Target, a bacterial DUF507 family protein or one domain of it: MKYSKDRIRNIARNIIKNLENNKLVDFLVSRDILLSEIENVIEDYFKINAQAYEVALEEIKKKKKIMAGSIEWDITFHQLYEQELNKRLLK

Starting design, a 90-residue minibinder: SEEEELKELEKRVKKIVKILFEALISEGKDFPPDPKYAEAFLNTIAAPIGRIVDILAALALKNVDEKTVKKIAKKELKKLKKEELEKLKE

Predicted starting complex, target first:
């Protein structure tokens, strides 16, 4: 579940490669500048997602009345996770 | 013609969004498939795709209207998300 810098760079490199191969981009800046900008977006997104997931997991553990694996657990976790994502993505 | 230029831009942006969508979905394939979390996951990838489209419109797409690109991308992303959710119901 942890995303390394090498994995993020590979995702961004594959995106640019596919865009080039399909002749979809004009490269108004260097390829390296475009790669760096895309890497930053993906890295920020994965950090925010991991943080929201971790917070939701910690919060639901505090709710002793909700049994793991129950329908109530799934609904509550999903609500906590989305609430935390909204705080971080939509501020 | 302007109509043909818009139509070509739509095709171009739709292909771009599909490449971005598929790239980010492939990162989710390492997670166990779970329909209860699939929609939440698909909703979270919309933000980075939108931001990458904005970057491309500014830095990699010559002579485009950025508002038009963003509008086309939002519509296509909504369509791709719906299609992916239908696959998970099978």
């Amino acid at each position: 579940m942890k995303y390394s810098k090498d994995r993020i760079r590979n995702i961004a490199r594959n995106i640019i490669k596919n865009l080039e191969n399909n002749k979809l981009v004009d490269f108004l800046v260097s390829r390296d500048i475009l790669l760096s900008e895309i890497e930053n977006v993906i890295e920020d997104y994965f950090k925010i997602n991991a943080q929201a997931y971790e917070v939701a997991l910690e919060e639901i553990k505090k709710k002793k009345k909700i049994m793991a694996g129950s329908i109530e657990w799934d609904i509550t976790f999903h609500q906590l996770y989305e609430q935390e994502l909204n705080k971080r993505l939509l501020k | 013609s302007e109509e043909e230029e818009l139509k070509e831009l739509e095709k171009r942006v739709k292909k771009i969004v599909k490449i971005l969508f598929e790239a980010l979905i492939s990162e989710g394939k390492d997670f166990p498939p779970d329909p209860k979390y699939a929609e939440a996951f698909l909703n979270t990838i919309a933000a980075p795709i939108g931001r990458i489209v904005d970057i491309l419109a500014a830095l990699a797409l010559k002579n485009v209207d950025e508002k038009t690109v963003k509008k086309i991308a939002k519509k296509e992303l909504k369509k791709l998300k719906k299609e992916e959710l239908e696959k998970l119901k099978e």

The site is a largely helical surface of the target. The binder's first helix lies along target Ile15, Leu19 and Leu24, and its second along Ile38, Val41 and Tyr45. The loop between them reaches toward target Phe77, while a later loop follows target residues 25 to 29. All structures and changes in binding described here are computed, not measured.

K36Y replaces a lysine in the binder's connecting loop that forms a salt bridge with target Asp74. Predicted affinity is about the same, and the starting design remains the running best. The tyrosine rests against target Asp74 and His78, so ring contact may make up for the lost charge pair.

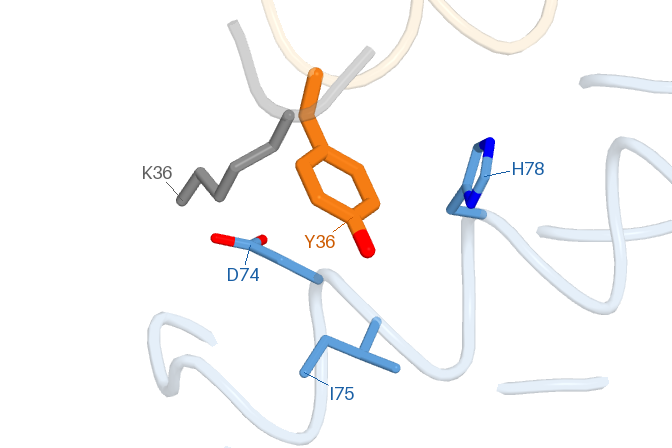
K36Y beside target Asp74 and His78, with the old side chain gray, the new one orange and target residues blue. The close-ups each come from a single predicted structure, whose polar contacts are dashed; the text follows the consensus of the predictions, so the two can differ.

I55N puts a polar amide in the second helix, where isoleucine touches target Glu37. The variant ranks level with the start. Asparagine only grazes target Glu37 and Val41, which suggests that the isoleucine's contact contributes little.

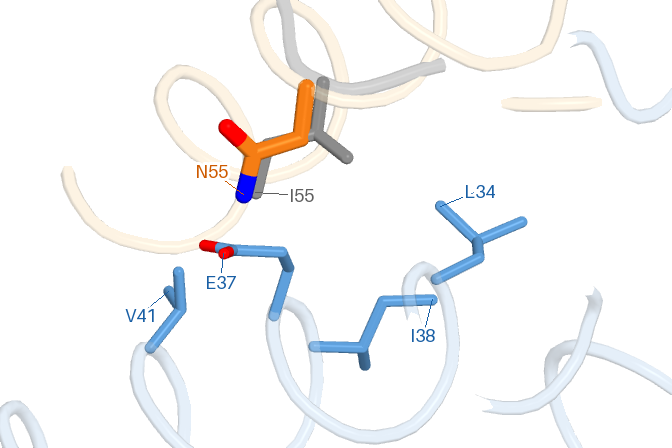
I55N with target Leu34, Glu37, Ile38 and Val41.

F31Y adds a hydroxyl to a connecting-loop ring that meets target Met1. The ranking holds steady. The tyrosine lies against target Asn49 instead, apparently an even trade.

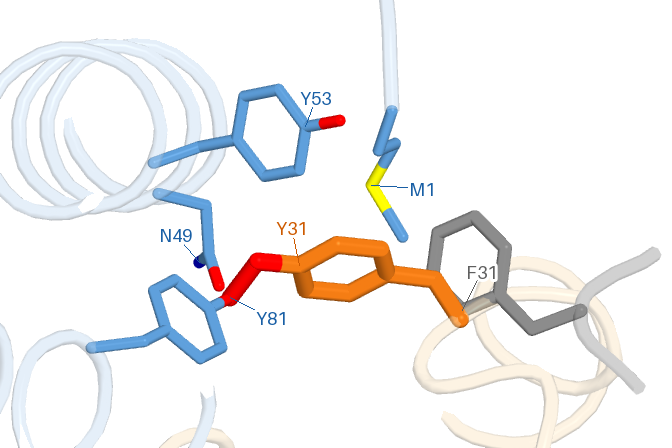
F31Y near target Met1 and Asn49, with the old binder laid onto the new pose.

P48A replaces a second-helix proline that sits against target Tyr45. Predicted affinity increases, and this variant becomes the running best. Alanine keeps the Tyr45 contact. Elsewhere, binder Glu27 gains a backbone hydrogen bond to target Arg7, binder Pro32 and Pro33 reach target Met1 and Asn49 respectively, and binder Thr44 leaves target Leu85. Proline lacks the amide hydrogen that a helix uses for bonding, so alanine probably allows a more regular helix that seats better.

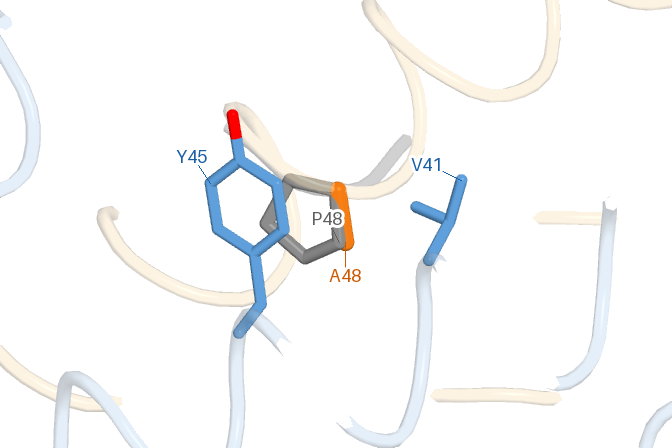
P48A with target Val41 and Tyr45.

With Ala48 carried forward, I55R offers a positive charge where binder Ile55 touches target Glu37. Predicted affinity hardly moves. Arginine does form a salt bridge with Glu37, but the cost of shedding water and fixing a flexible side chain may cancel the benefit. Neither this nor the earlier asparagine distinguishes itself from isoleucine.

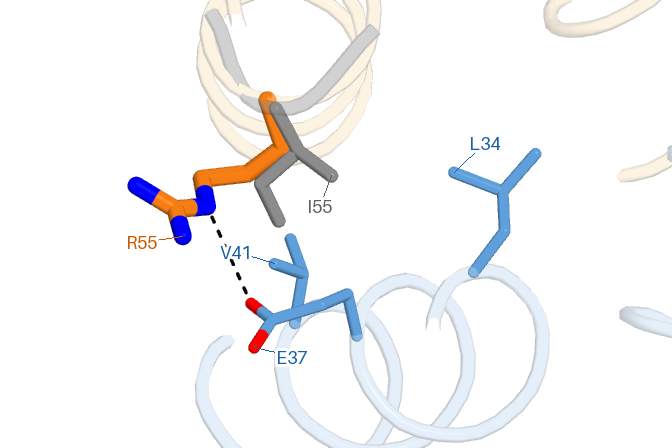
I55R with target Leu34, Glu37 and Val41.

E27D shortens a first-helix acid that touches target Ile11 and holds target Arg7 through a salt bridge and a backbone hydrogen bond. The variant ranks alongside the running best. Aspartate loses the hydrogen bond but retains the salt bridge and the Ile11 contact, which seem to be enough.

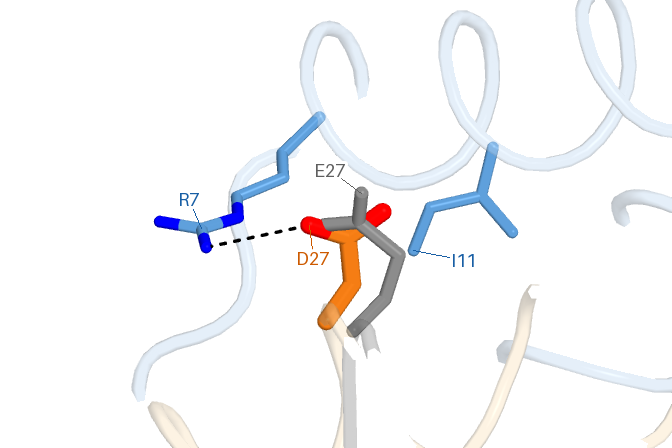
E27D with target Arg7 and Ile11.

L61M changes a leucine in the later loop that leans on target Val25. There is no clear change in rank. Methionine merely brushes target Leu24, Asp26 and Leu28. The neighboring binder residues grip this stretch through backbone hydrogen bonds, which may make this side chain less important.

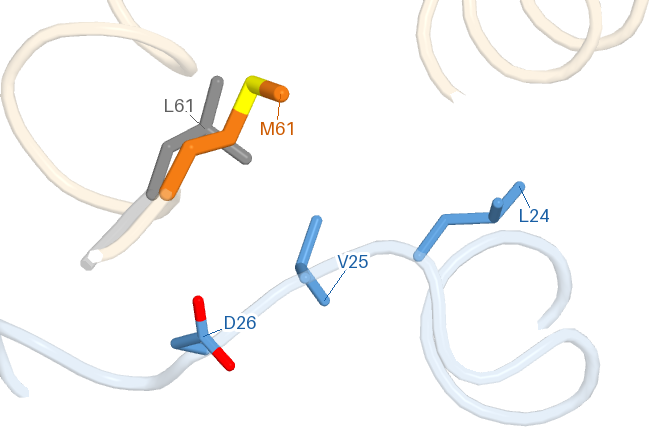
L61M with target Leu24, Val25 and Asp26.

I19T places a smaller, more polar residue in the first helix, where isoleucine meets target Asn18 and Leu19. Predicted affinity stays much as it was. Threonine keeps both contacts, probably because it shares isoleucine's branched shape.

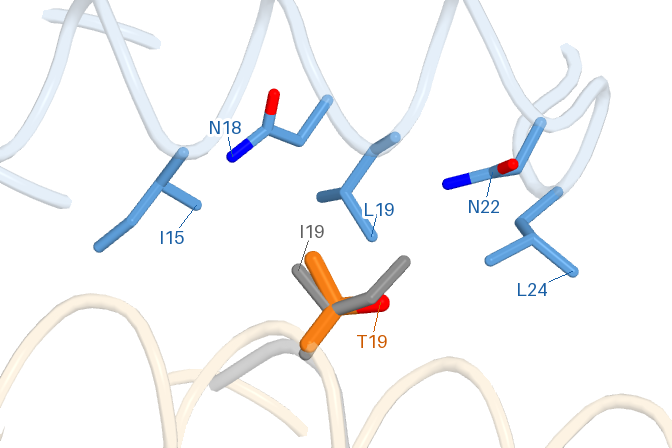
I19T among target Ile15, Asn18, Leu19, Asn22 and Leu24.

I19W puts a large aromatic ring at that same position, again replacing the isoleucine against target Asn18 and Leu19. This variant ranks lower and is dropped. Tryptophan gives up both contacts and touches target Asn22, while binder Ala23 loses its contact with target Ile15. The likely explanation is that the space accommodates isoleucine or threonine, but a bulky ring must turn away and disturbs the helix's fit.

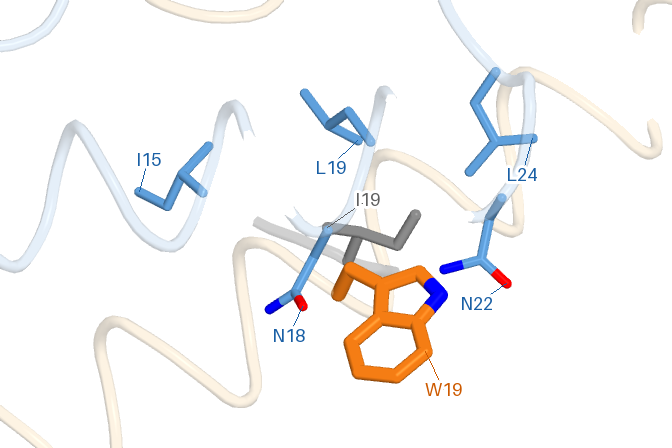
I19W among target Ile15, Asn18, Leu19, Asn22 and Leu24.

L20F enlarges the next residue of the first helix, a leucine in contact with target Ile15. Its rank matches that of the running best. Phenylalanine reaches target Leu19 and Ile38 as well as Ile15, so this hydrophobic patch seems to have room for a ring. Binder Pro32 and Pro33 lose their target contacts, but they also do so in other level-ranked variants, and the contacts do not explain the lack of gain.

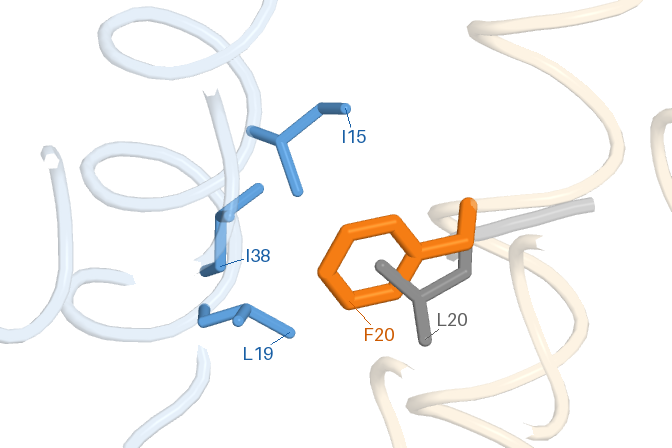
L20F with target Ile15, Leu19 and Ile38.

T44M replaces a second-helix threonine that touches target Tyr45 and hydrogen-bonds to target Asn49. Predicted affinity is essentially unchanged. Methionine stays against both residues and extends to target Leu85 and Leu89. The added hydrophobic contact may simply offset the missing hydrogen bond.

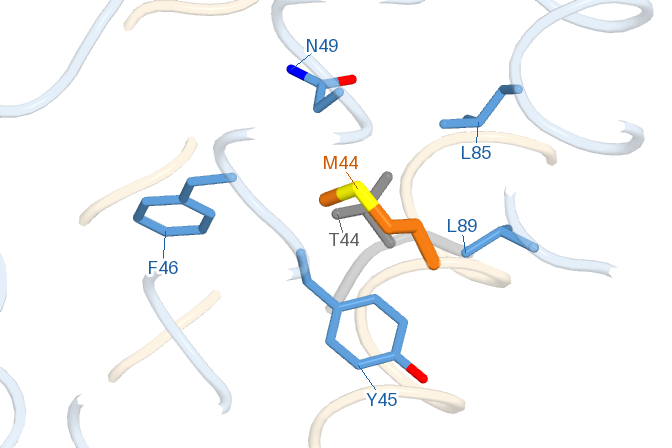
T44M with target Tyr45, Asn49, Leu85 and Leu89.

R12H alters a first-helix arginine that pairs with target Asp26, lies against target Leu24 and hydrogen-bonds to the Leu24 backbone. The variant ranks neither higher nor lower. Histidine preserves both interactions with Leu24 but loses the salt bridge, and hydrogen bonds from binder Leu59 to target Val29 and from binder Lys62 to target Asp26 also disappear. The charge pair therefore looks dispensable.

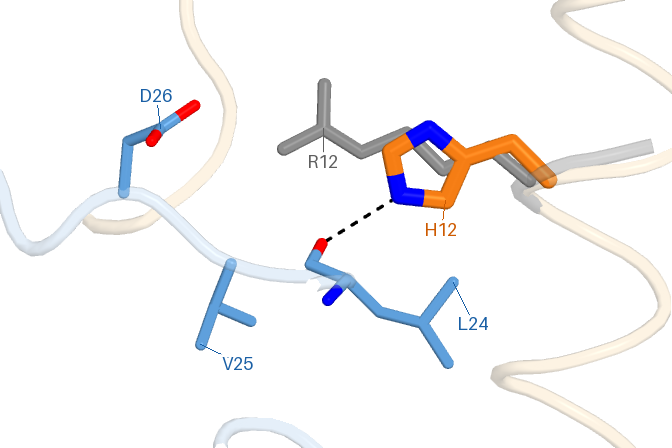
R12H with target Leu24, Val25 and Asp26.

L59Y comes at the end of the second helix, where leucine touches target Val29 and makes backbone hydrogen bonds with target Leu28 and Val29. Predicted affinity remains comparable. Tyrosine keeps all of this and adds contact with target Glu37. The main interaction here is probably the backbone pairing, which either side chain supports.

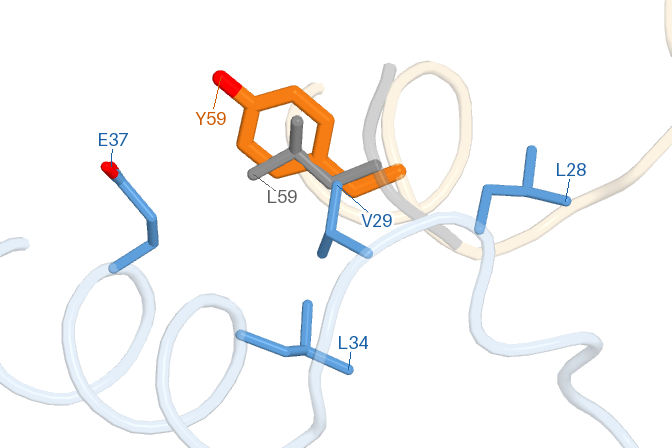
L59Y with target Leu28, Val29, Leu34 and Glu37.

F31W enlarges the connecting-loop phenylalanine, which in the running best nestles among target Tyr3, Arg7, Ile11 and Phe46. The result is a similar rank. Tryptophan moves over to target Asn49 and Ala50, recalling the earlier tyrosine's shift to Asn49. This part of the loop seems to have several comparable ways of resting on the target.

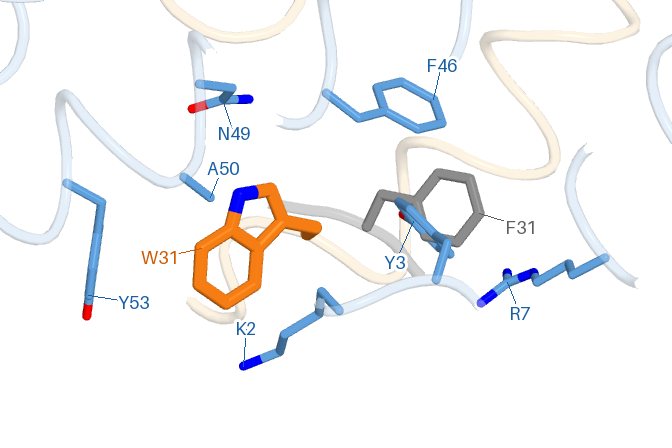
F31W with target Tyr3, Arg7, Phe46, Asn49 and Ala50.

A40L lengthens a side chain early in the second helix, where alanine touches target Tyr81. The variant ranks higher and takes over as the running best. Leucine keeps Tyr81 and also reaches target Glu82 and Leu85, while the connecting loop trades some contacts for a restored salt bridge between binder Lys36 and target Asp74. Leucine suits a helix and probably fills space that alanine leaves empty, covering more nonpolar surface without sacrificing a polar bond of its own.

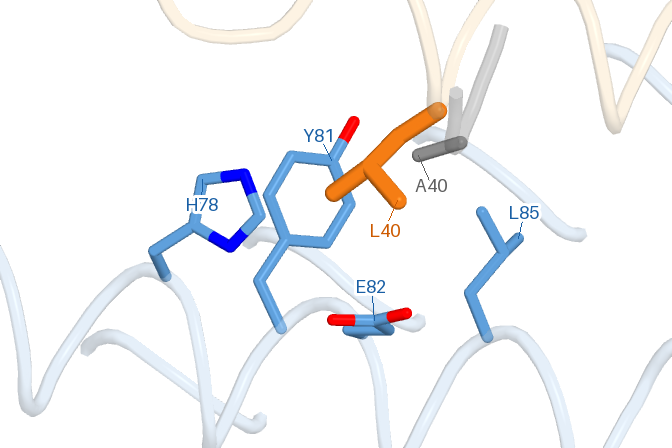
A40L with target His78, Tyr81, Glu82 and Leu85.

On the design carrying Ala48 and Leu40, T44V swaps a hydroxyl for a methyl in the threonine that touches target Tyr45 and hydrogen-bonds to target Asn49. Predicted affinity shows no real shift, so Thr44 stays. Valine contacts target Tyr45, Asn49 and Leu85 without the hydrogen bond. As with methionine, polar bonding and extra hydrophobic contact appear roughly interchangeable here.

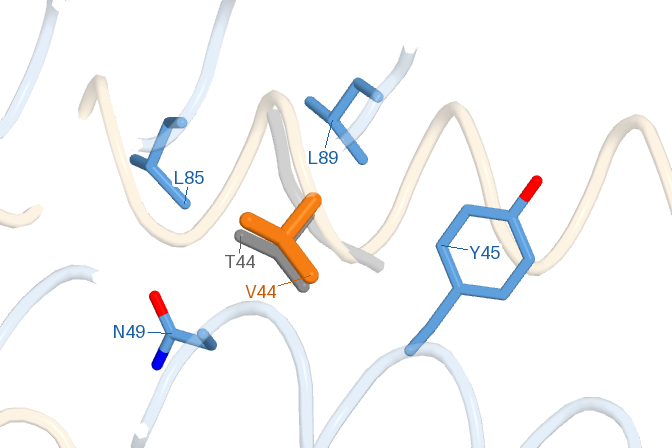
T44V with target Tyr45, Asn49, Leu85 and Leu89.

The best design overall carries P48A and A40L, ranks higher than the start and has a confidently predicted interface: SEEEELKELEKRVKKIVKILFEALISEGKDFPPDPKYAELFLNTIAAAIGRIVDILAALALKNVDEKTVKKIAKKELKKLKKEELEKLKE

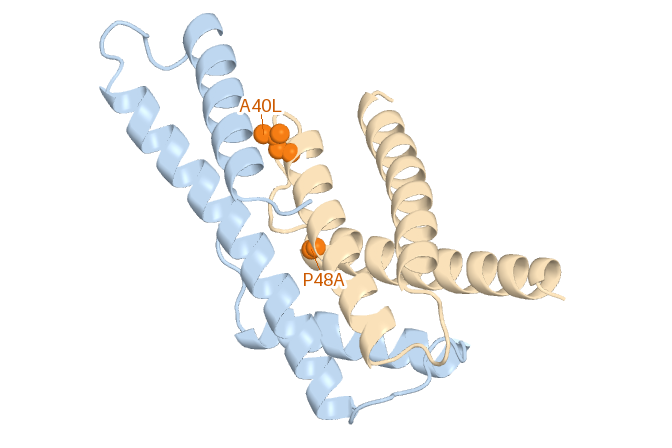
The final complex, with the target pale blue, the binder pale orange and the side chains that differ from the start as orange spheres.

The predictions favor a binder that lays two well-formed helices across this target's hydrophobic surface. On the second helix, they prefer alanine to proline at position 48, against target Tyr45, and leucine to alanine at position 40, against target Tyr81, Glu82 and Leu85. Binder Ile16, Ile52 and Leu56 cover target Leu19, Leu24, Leu34, Ile38 and Val41, although their importance is untested. Position 20 accepts leucine or phenylalanine against target Ile15, whereas position 19 does best with a compact residue such as isoleucine or threonine.

In the models, binder residues 59 to 62 hold the target's 25 to 29 loop largely through backbone hydrogen bonds, and either acid at position 27 can pair with target Arg7. Binder positions 12, 31, 36, 44, 55, 59 and 61 tolerate the replacements tried, and an extra salt bridge or contact does not by itself raise predicted affinity. The choices to avoid, according to the predictions, are proline at helical position 48 and a ring as bulky as tryptophan at position 19.